# A helical minibinder against a ketosteroid isomerase homolog

The starting design was a 67-residue helical minibinder that lay across the β-strands of its target, a ketosteroid isomerase homolog from Pseudomonadota.

Target sequence: MAAARGDPAAGAARLASASPGHTQRKRIGRFHDDAAHTRQNRSRMIETENGMTEDERAIRELVDTWISASQSGDIATVLSLMTDDVVFLVPGQAPFGKREFEASAGAMKGAGLDIEGGSEIEEICVLGDWAYLRNRIDMTIRAPGGAAPVRRQGRTLTILRKEADGRWRLARDANLVMPVPPESA

Starting design: MTEEEKRRRREGQRRGLAAARRGELSPDEAVAVLKDIFATVDDYDLMVAALDFLERNPSFLARARRR

Here is the predicted structure of the unmutated complex.
């Protein structure tokens, strides 16, 4: 099945919703929050060397792995980062799952799309075995053959679940990233 | 779950989130609404509304969880 929008740019937007600015990496910053660490009085809270909880660190590593695997076209690794029953939500399309994501990613890889741009994690919040990730994305997608580039921007909300094997995986993703209308024709 | 049951679930989730956005729910109630959505949502517009809430209420769930 083709991507819901019927073109590689739509598939690229799905793949890149968790894979921002990978190729250049110049606009992606890593957040380190040391505030909880300094307020603790070194008492009871489990902490990492950067003051980040183990769950937050694992989620940030998931995002990094998603980005690098997407950059190298390693679709199998990207699929391994999601739950079996993952749900993707994109404007104007019925919800779709892992199989359709895989088909779209394959089509993008075969089409040779290049993705440039960045994103920023705006918030990670862990709620037991669930977490959410708010992200801001601004990317440009270029196809071979001289077609005009497509700029997409917007925000995503990603829901993650810590599965029984102790690993975090993407369970739901709502992609609010829309093509930026071209300036005058 | 039948399609009718899914529709009723979405409607309830939509109403709960709207009440949270208007400030009509206790923190515990708003957390329950969001966690239910996180676990079951299959509706794009509902996720957009959840994102809108979270953007307007940064750290809400972290604060509600502490108290």

The binder's third helix supplied most of the interface. Its Tyr44, Met47, Val48, Leu51 and Leu54 covered a largely nonpolar target surface that included Leu89, Pro91, Leu157 and Leu176, while its Glu55 formed a salt bridge with target Arg155. Binder Phe38, on the second helix, rested against target Trp130 and Tyr132, and the backbone of Val41, in the connecting loop, hydrogen-bonded to target Arg172.

All structures and binding effects here were computed, so they are plausible guesses rather than measurements. Each round edited the incumbent, the best design up to that point. Edits always refer to the binder.

## Round 1: Y44D+R65Y

Y44D+R65Y was likely a large setback. No reliable pose emerged. The variant put a charge where Tyr44 had covered target Leu89, Val90, Pro91 and Leu176, and it removed the arginine that had hydrogen-bonded to the backbone of target Val126. Either edit could have been responsible.

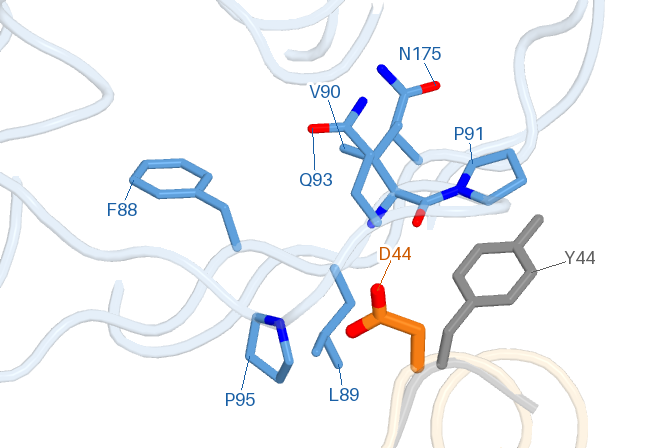
Y44D laid onto the earlier pose near target Leu89, Val90 and Pro91, with the old side chain gray, the new one orange and target residues blue. These views use one predicted model apiece and draw its polar contacts as dashes; the text goes by what most predictions agree on, which may be fewer bonds.

## Round 2: M47Y

There was reason to expect that M47Y made binding much weaker. Met47 had nestled among target Leu89, Leu157, Ile159 and Ala174. Tyrosine gained a hydrogen bond to the Leu157 backbone but lost Ile159, suggesting that a rigid ring fitted this site less well than a flexible chain.

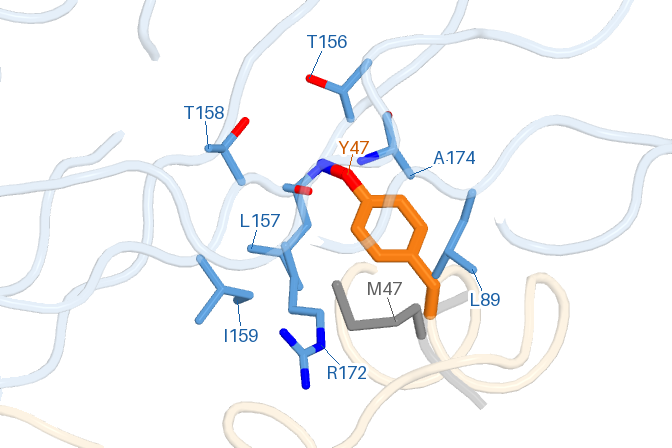
M47Y among target Leu89, Leu157, Ile159 and Ala174.

## Round 3: D42V+V48I+L51V

The model's guess was that D42V+V48I+L51V greatly weakened binding. Position 42 stayed peripheral, and Ile48 added target Leu157 to its contacts. Val51 gained target Tyr132 but gave up Arg134 and Leu176, while binder Leu54 left target Leu157. The shorter side chain at 51 may have unsettled the helix's fit, although no edit was isolated.

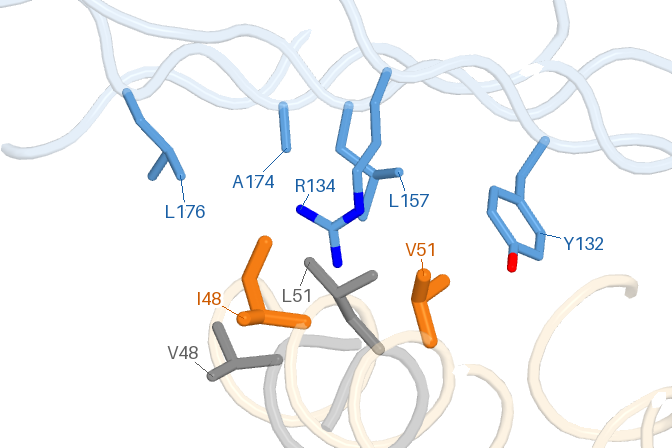
L51V and V48I near target Arg134, Leu157 and Leu176, with the old binder laid onto the new pose.

## Round 4: Y44L

When Y44L was put into the binder, predicted affinity rose, and the variant became the incumbent. Leucine kept target Leu89 and Pro91 but gave up Val90 and Leu176, and binder Leu51 also left target Leu176. More contact was therefore not the explanation. A compact aliphatic group perhaps sat more comfortably on this nonpolar patch.

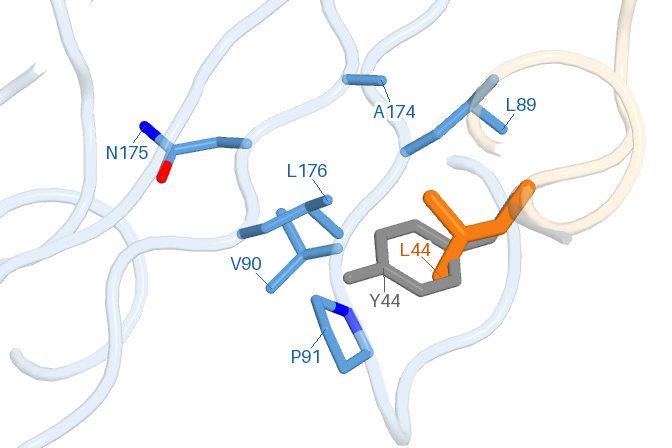
Y44L beside target Leu89, Pro91 and Leu176.

## Round 5: L44E

The predicted affinity of the L44E variant came out far behind the incumbent's. Glutamate retained target Pro91 but lost Leu89. A carboxylate is costly to withdraw from water, and these nonpolar neighbors presumably offered nothing in return.

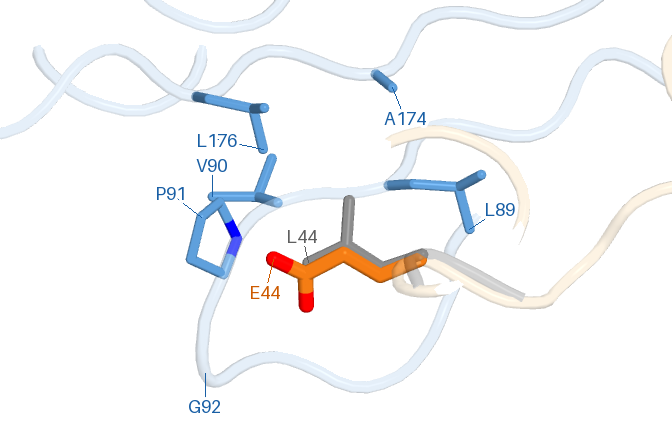
L44E beside target Leu89 and Pro91.

## Round 6: V41L+L44Y+E55G

Once it carried V41L+L44Y+E55G, the binder was predicted to bind far more loosely. Leu41 kept the backbone bond to target Arg172 and reached Leu89, which Tyr44 no longer touched. Glycine removed the salt bridge from position 55 to target Arg155, and binder Asp52 lost its bridge to that arginine too. These lost charge pairs plausibly contributed.

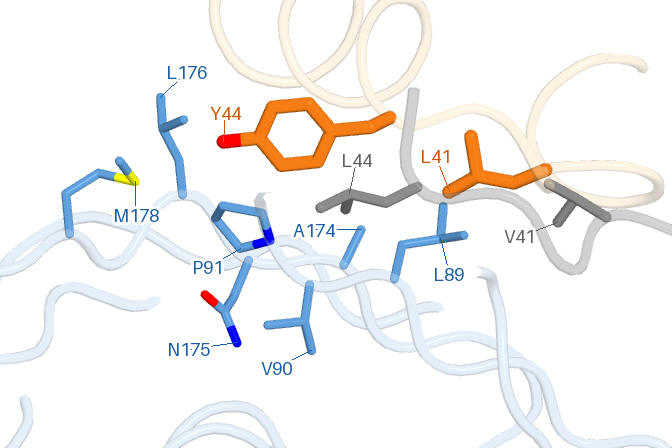
L44Y and V41L with target Leu89, Pro91 and Leu176.

## Round 7: S59G+F60N

S59G+F60N was likely an improvement, and both edits were carried forward. Neither position touched the target steadily before or after, so contacts did not explain the gain. Glycine may have eased the turn into the fourth helix, or asparagine may have suited that helix's start.

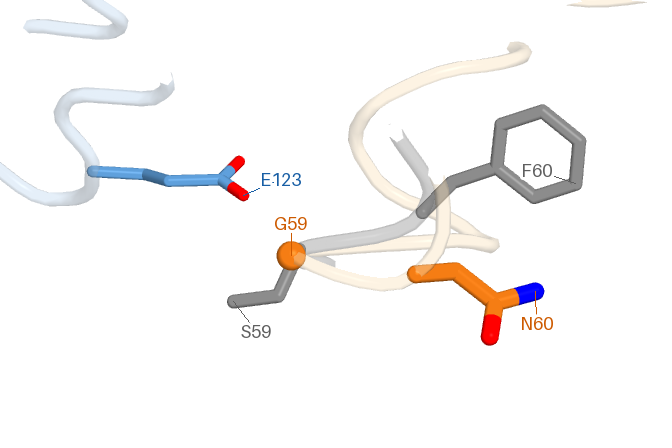
S59G and F60N near target Glu123, with the old binder laid onto the new pose.

## Round 8: N60L

There were grounds to expect much weaker binding from N60L. Position 60 remained off the target, yet the pose shifted. Binder Lys35 lost its hold on target Leu127, and binder Phe38 left target Tyr132. With phenylalanine also present in an earlier, poorer design, a large nonpolar residue here seemed to act unfavorably at a distance.

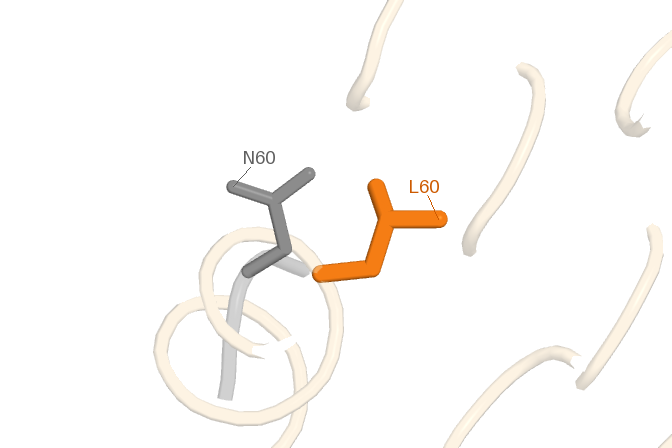
N60L with the old binder laid onto the new pose and no target residue close enough to draw.

## Round 9: L44Y

The prediction was that L44Y weakened binding. In this incumbent, Leu44 touched target Leu89, Pro91, Ala174 and Leu176. Tyrosine exchanged Ala174 for Val90 and hydrogen-bonded to the backbone of target Asn175. The added bond apparently did not make up for leucine's fit, in agreement with round 4.

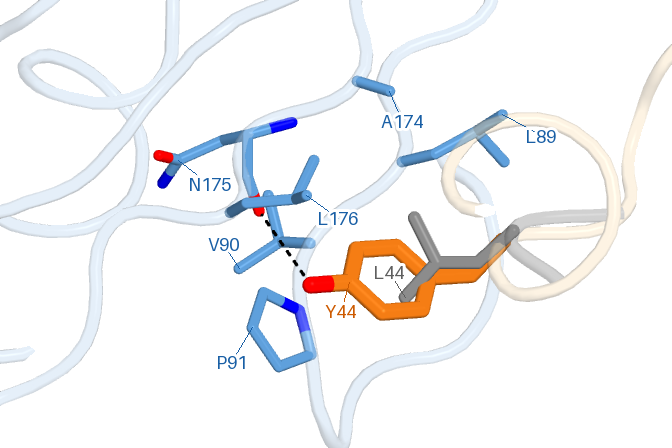
L44Y beside target Val90, Ala174 and Asn175.

## Round 10: V41T+L44Y+M47V

With V41T+L44Y+M47V in the binder, computed affinity fell sharply. Val47 no longer reached target Leu157 or Ile159, Thr41 kept only its backbone bond to target Arg172, and Tyr44 bonded to target Asn175 while losing Ala174 and Leu176. The fall exceeded that for L44Y alone, implicating one or both accompanying edits.

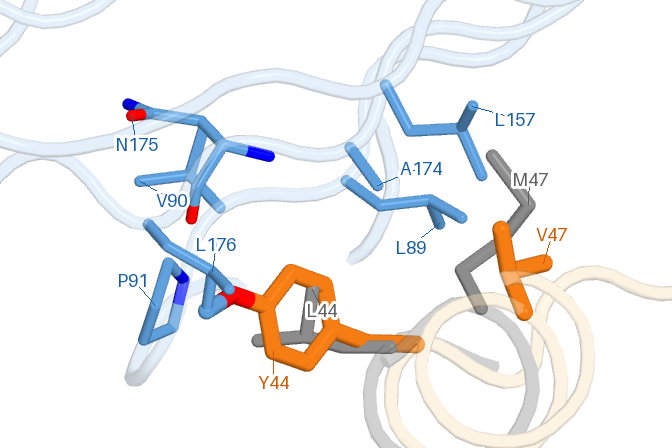
L44Y and M47V near target Leu89, Leu157 and Asn175.

## Round 11: R8E+L44Y+R63E

Set against the incumbent, R8E+L44Y+R63E came out behind in modelled affinity. Both charge reversals lay off the interface, while Tyr44 again lost target Ala174 and bonded to the Asn175 backbone. The result resembled round 9, so tyrosine could have accounted for it.

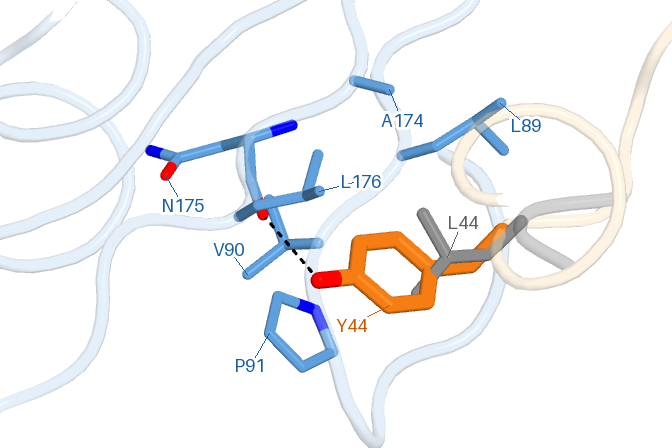
L44Y beside target Pro91, Asn175 and Leu176.

## Round 12: R66N

Once R66N was in place, the binder was expected to bind about as before, and the incumbent was retained. Neither side chain engaged the target steadily from the end of the fourth helix, consistent with a tolerant position.

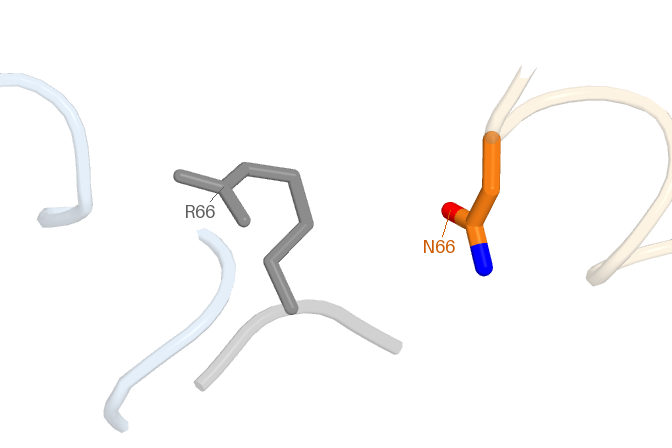
R66N with the old binder laid onto the new pose and no target residue within drawing range.

## Round 13: V41T+M47V+G59S

V41T+M47V+G59S was likely a major setback. Of methionine's target partners, Val47 retained only Leu89. Thr41 again lost its packing against target Arg172, and position 59 made no lasting contact. An underfilled site at 47 would fit both this result and round 10, but M47V was never separated from V41T.

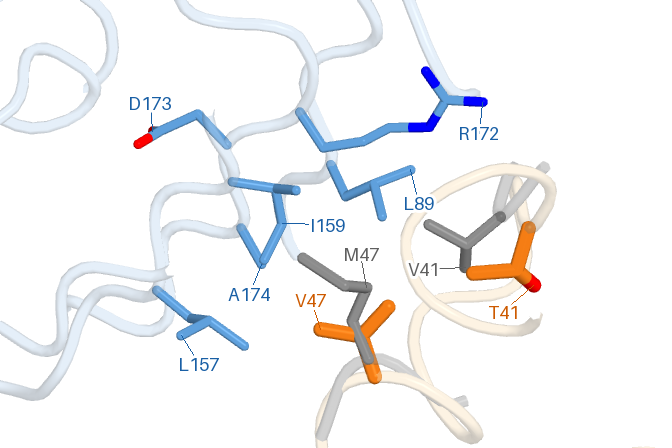
M47V and V41T near target Leu89, Ile159 and Arg172.

## Round 14: K35L+L44F+M47F

There was reason to expect that K35L+L44F+M47F made binding far weaker. The variant could not be placed with confidence. Lys35 had lain against target Leu127 and Trp130 and hydrogen-bonded to the Leu127 backbone, a bond that a leucine side chain cannot make. The new rings may also have crowded the surface around target Leu89.

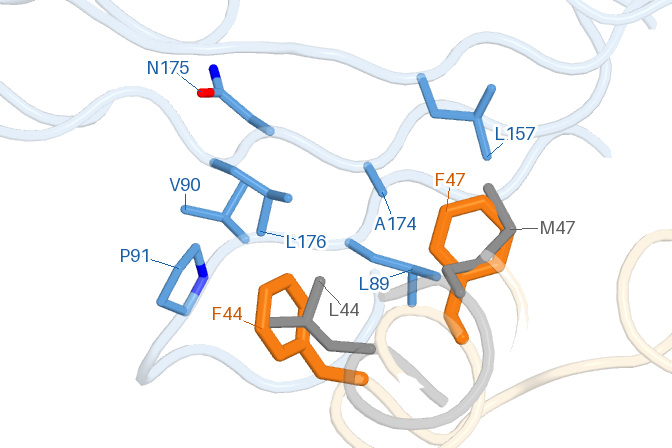
M47F and L44F with target Leu89, Leu157 and Ala174.

## Round 15: L44P+L54M

The computed guess was that L44P+L54M severely weakened binding. No dependable pose remained. Proline may have distorted the start of the third helix or covered target Leu89 poorly. The effect of replacing Leu54, formerly against target Tyr132 and Leu157, could not be separated out.

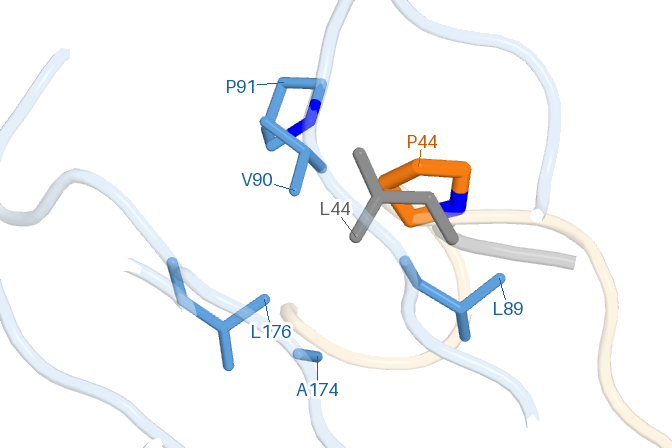
L44P with target Leu89, Pro91 and Leu176.

## Round 16: D42S

When D42S was introduced, predicted affinity fell. Both residues merely grazed target Val87, Leu89 and Pro95, so the contacts offered no explanation. Aspartate may have helped to shape the binder's loop.

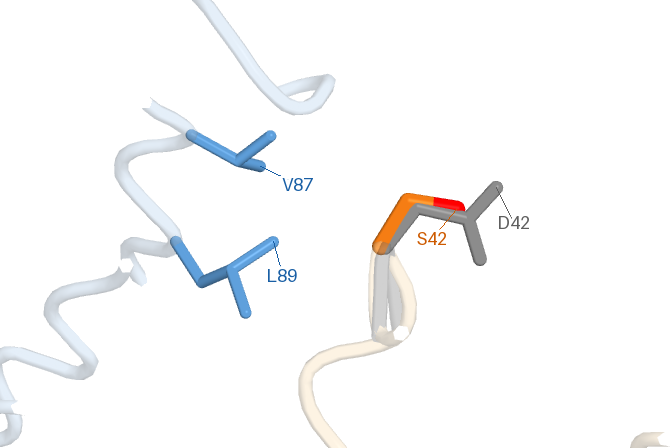
D42S near target Val87 and Leu89.

## Round 17: K35R+L44K+R65V

The expected affinity of K35R+L44K+R65V came out far behind the incumbent's. Its placement was too uncertain to assign contacts. Arg35 conserved a charge, and Arg65 had no steady target partner in the incumbent. Suspicion thus fell on Lys44, a charge facing nonpolar target Leu89 and Pro91, although it was not tested alone.

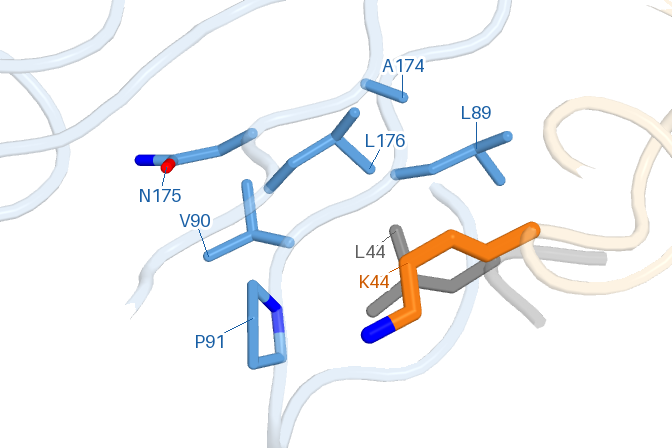
L44K with target Leu89, Pro91 and Ala174.

## Round 18: V31E+I37L+D43S

Once it carried V31E+I37L+D43S, the binder was predicted to bind more tightly, and it became the incumbent. Val31 had only brushed target Leu127, whereas the longer glutamate settled against it. Position 37 stayed off the target, and position 43 still just skimmed target Leu89. The added packing may have helped, as might leucine's helix preference or helix capping by serine.

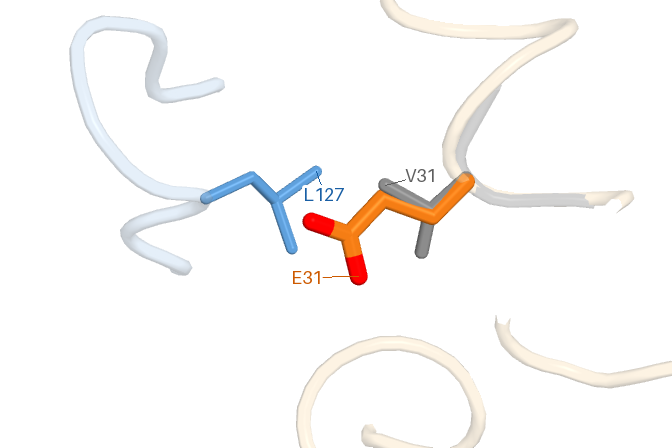
V31E beside target Leu127.

## The resulting design

The best design combined V31E+I37L+D43S+Y44L+S59G+F60N. It was predicted to bind far better than the starting design, through a confidently modelled interface.

Final sequence: MTEEEKRRRREGQRRGLAAARRGELSPDEAEAVLKDLFATVDSLDLMVAALDFLERNPGNLARARRR

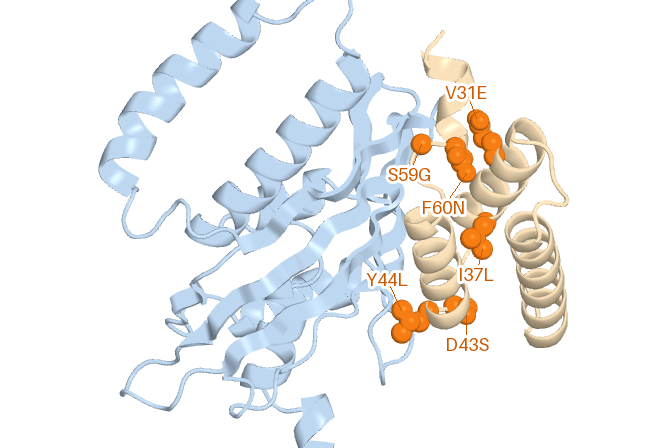
The whole final complex, with the target pale blue, the binder pale orange and side chains that differ from the start as orange spheres.

## What the target wanted from a binder

The predictions favored an aliphatic face on the third helix, with leucine at 44 against target Leu89 and Pro91, and methionine at 47 reaching target Leu157 and Ile159. Binder Val48, Leu51 and Leu54 completed that face, and the acidic Asp52 and Glu55 paired with target Arg155. On the second helix, aromatic Phe38 met target Trp130 and Tyr132, while the long side chains of Glu31 and Lys35 lay against target Leu127. In the loop, Val41 gave target Arg172 both packing and a backbone hydrogen bond.

Residues with little direct contact also mattered. The predictions preferred aspartate to serine at binder position 42, and asparagine to leucine at 60, next to the Gly59 whose backbone bonded to target Glu123 in the final model. They disfavored glutamate at 44 and tyrosine at either 44 or 47, even when tyrosine added a hydrogen bond. Less directly, the combined edits argued against other charges, phenylalanine or proline at 44, against shortening 47 or 51, and against giving up the salt bridges to target Arg155.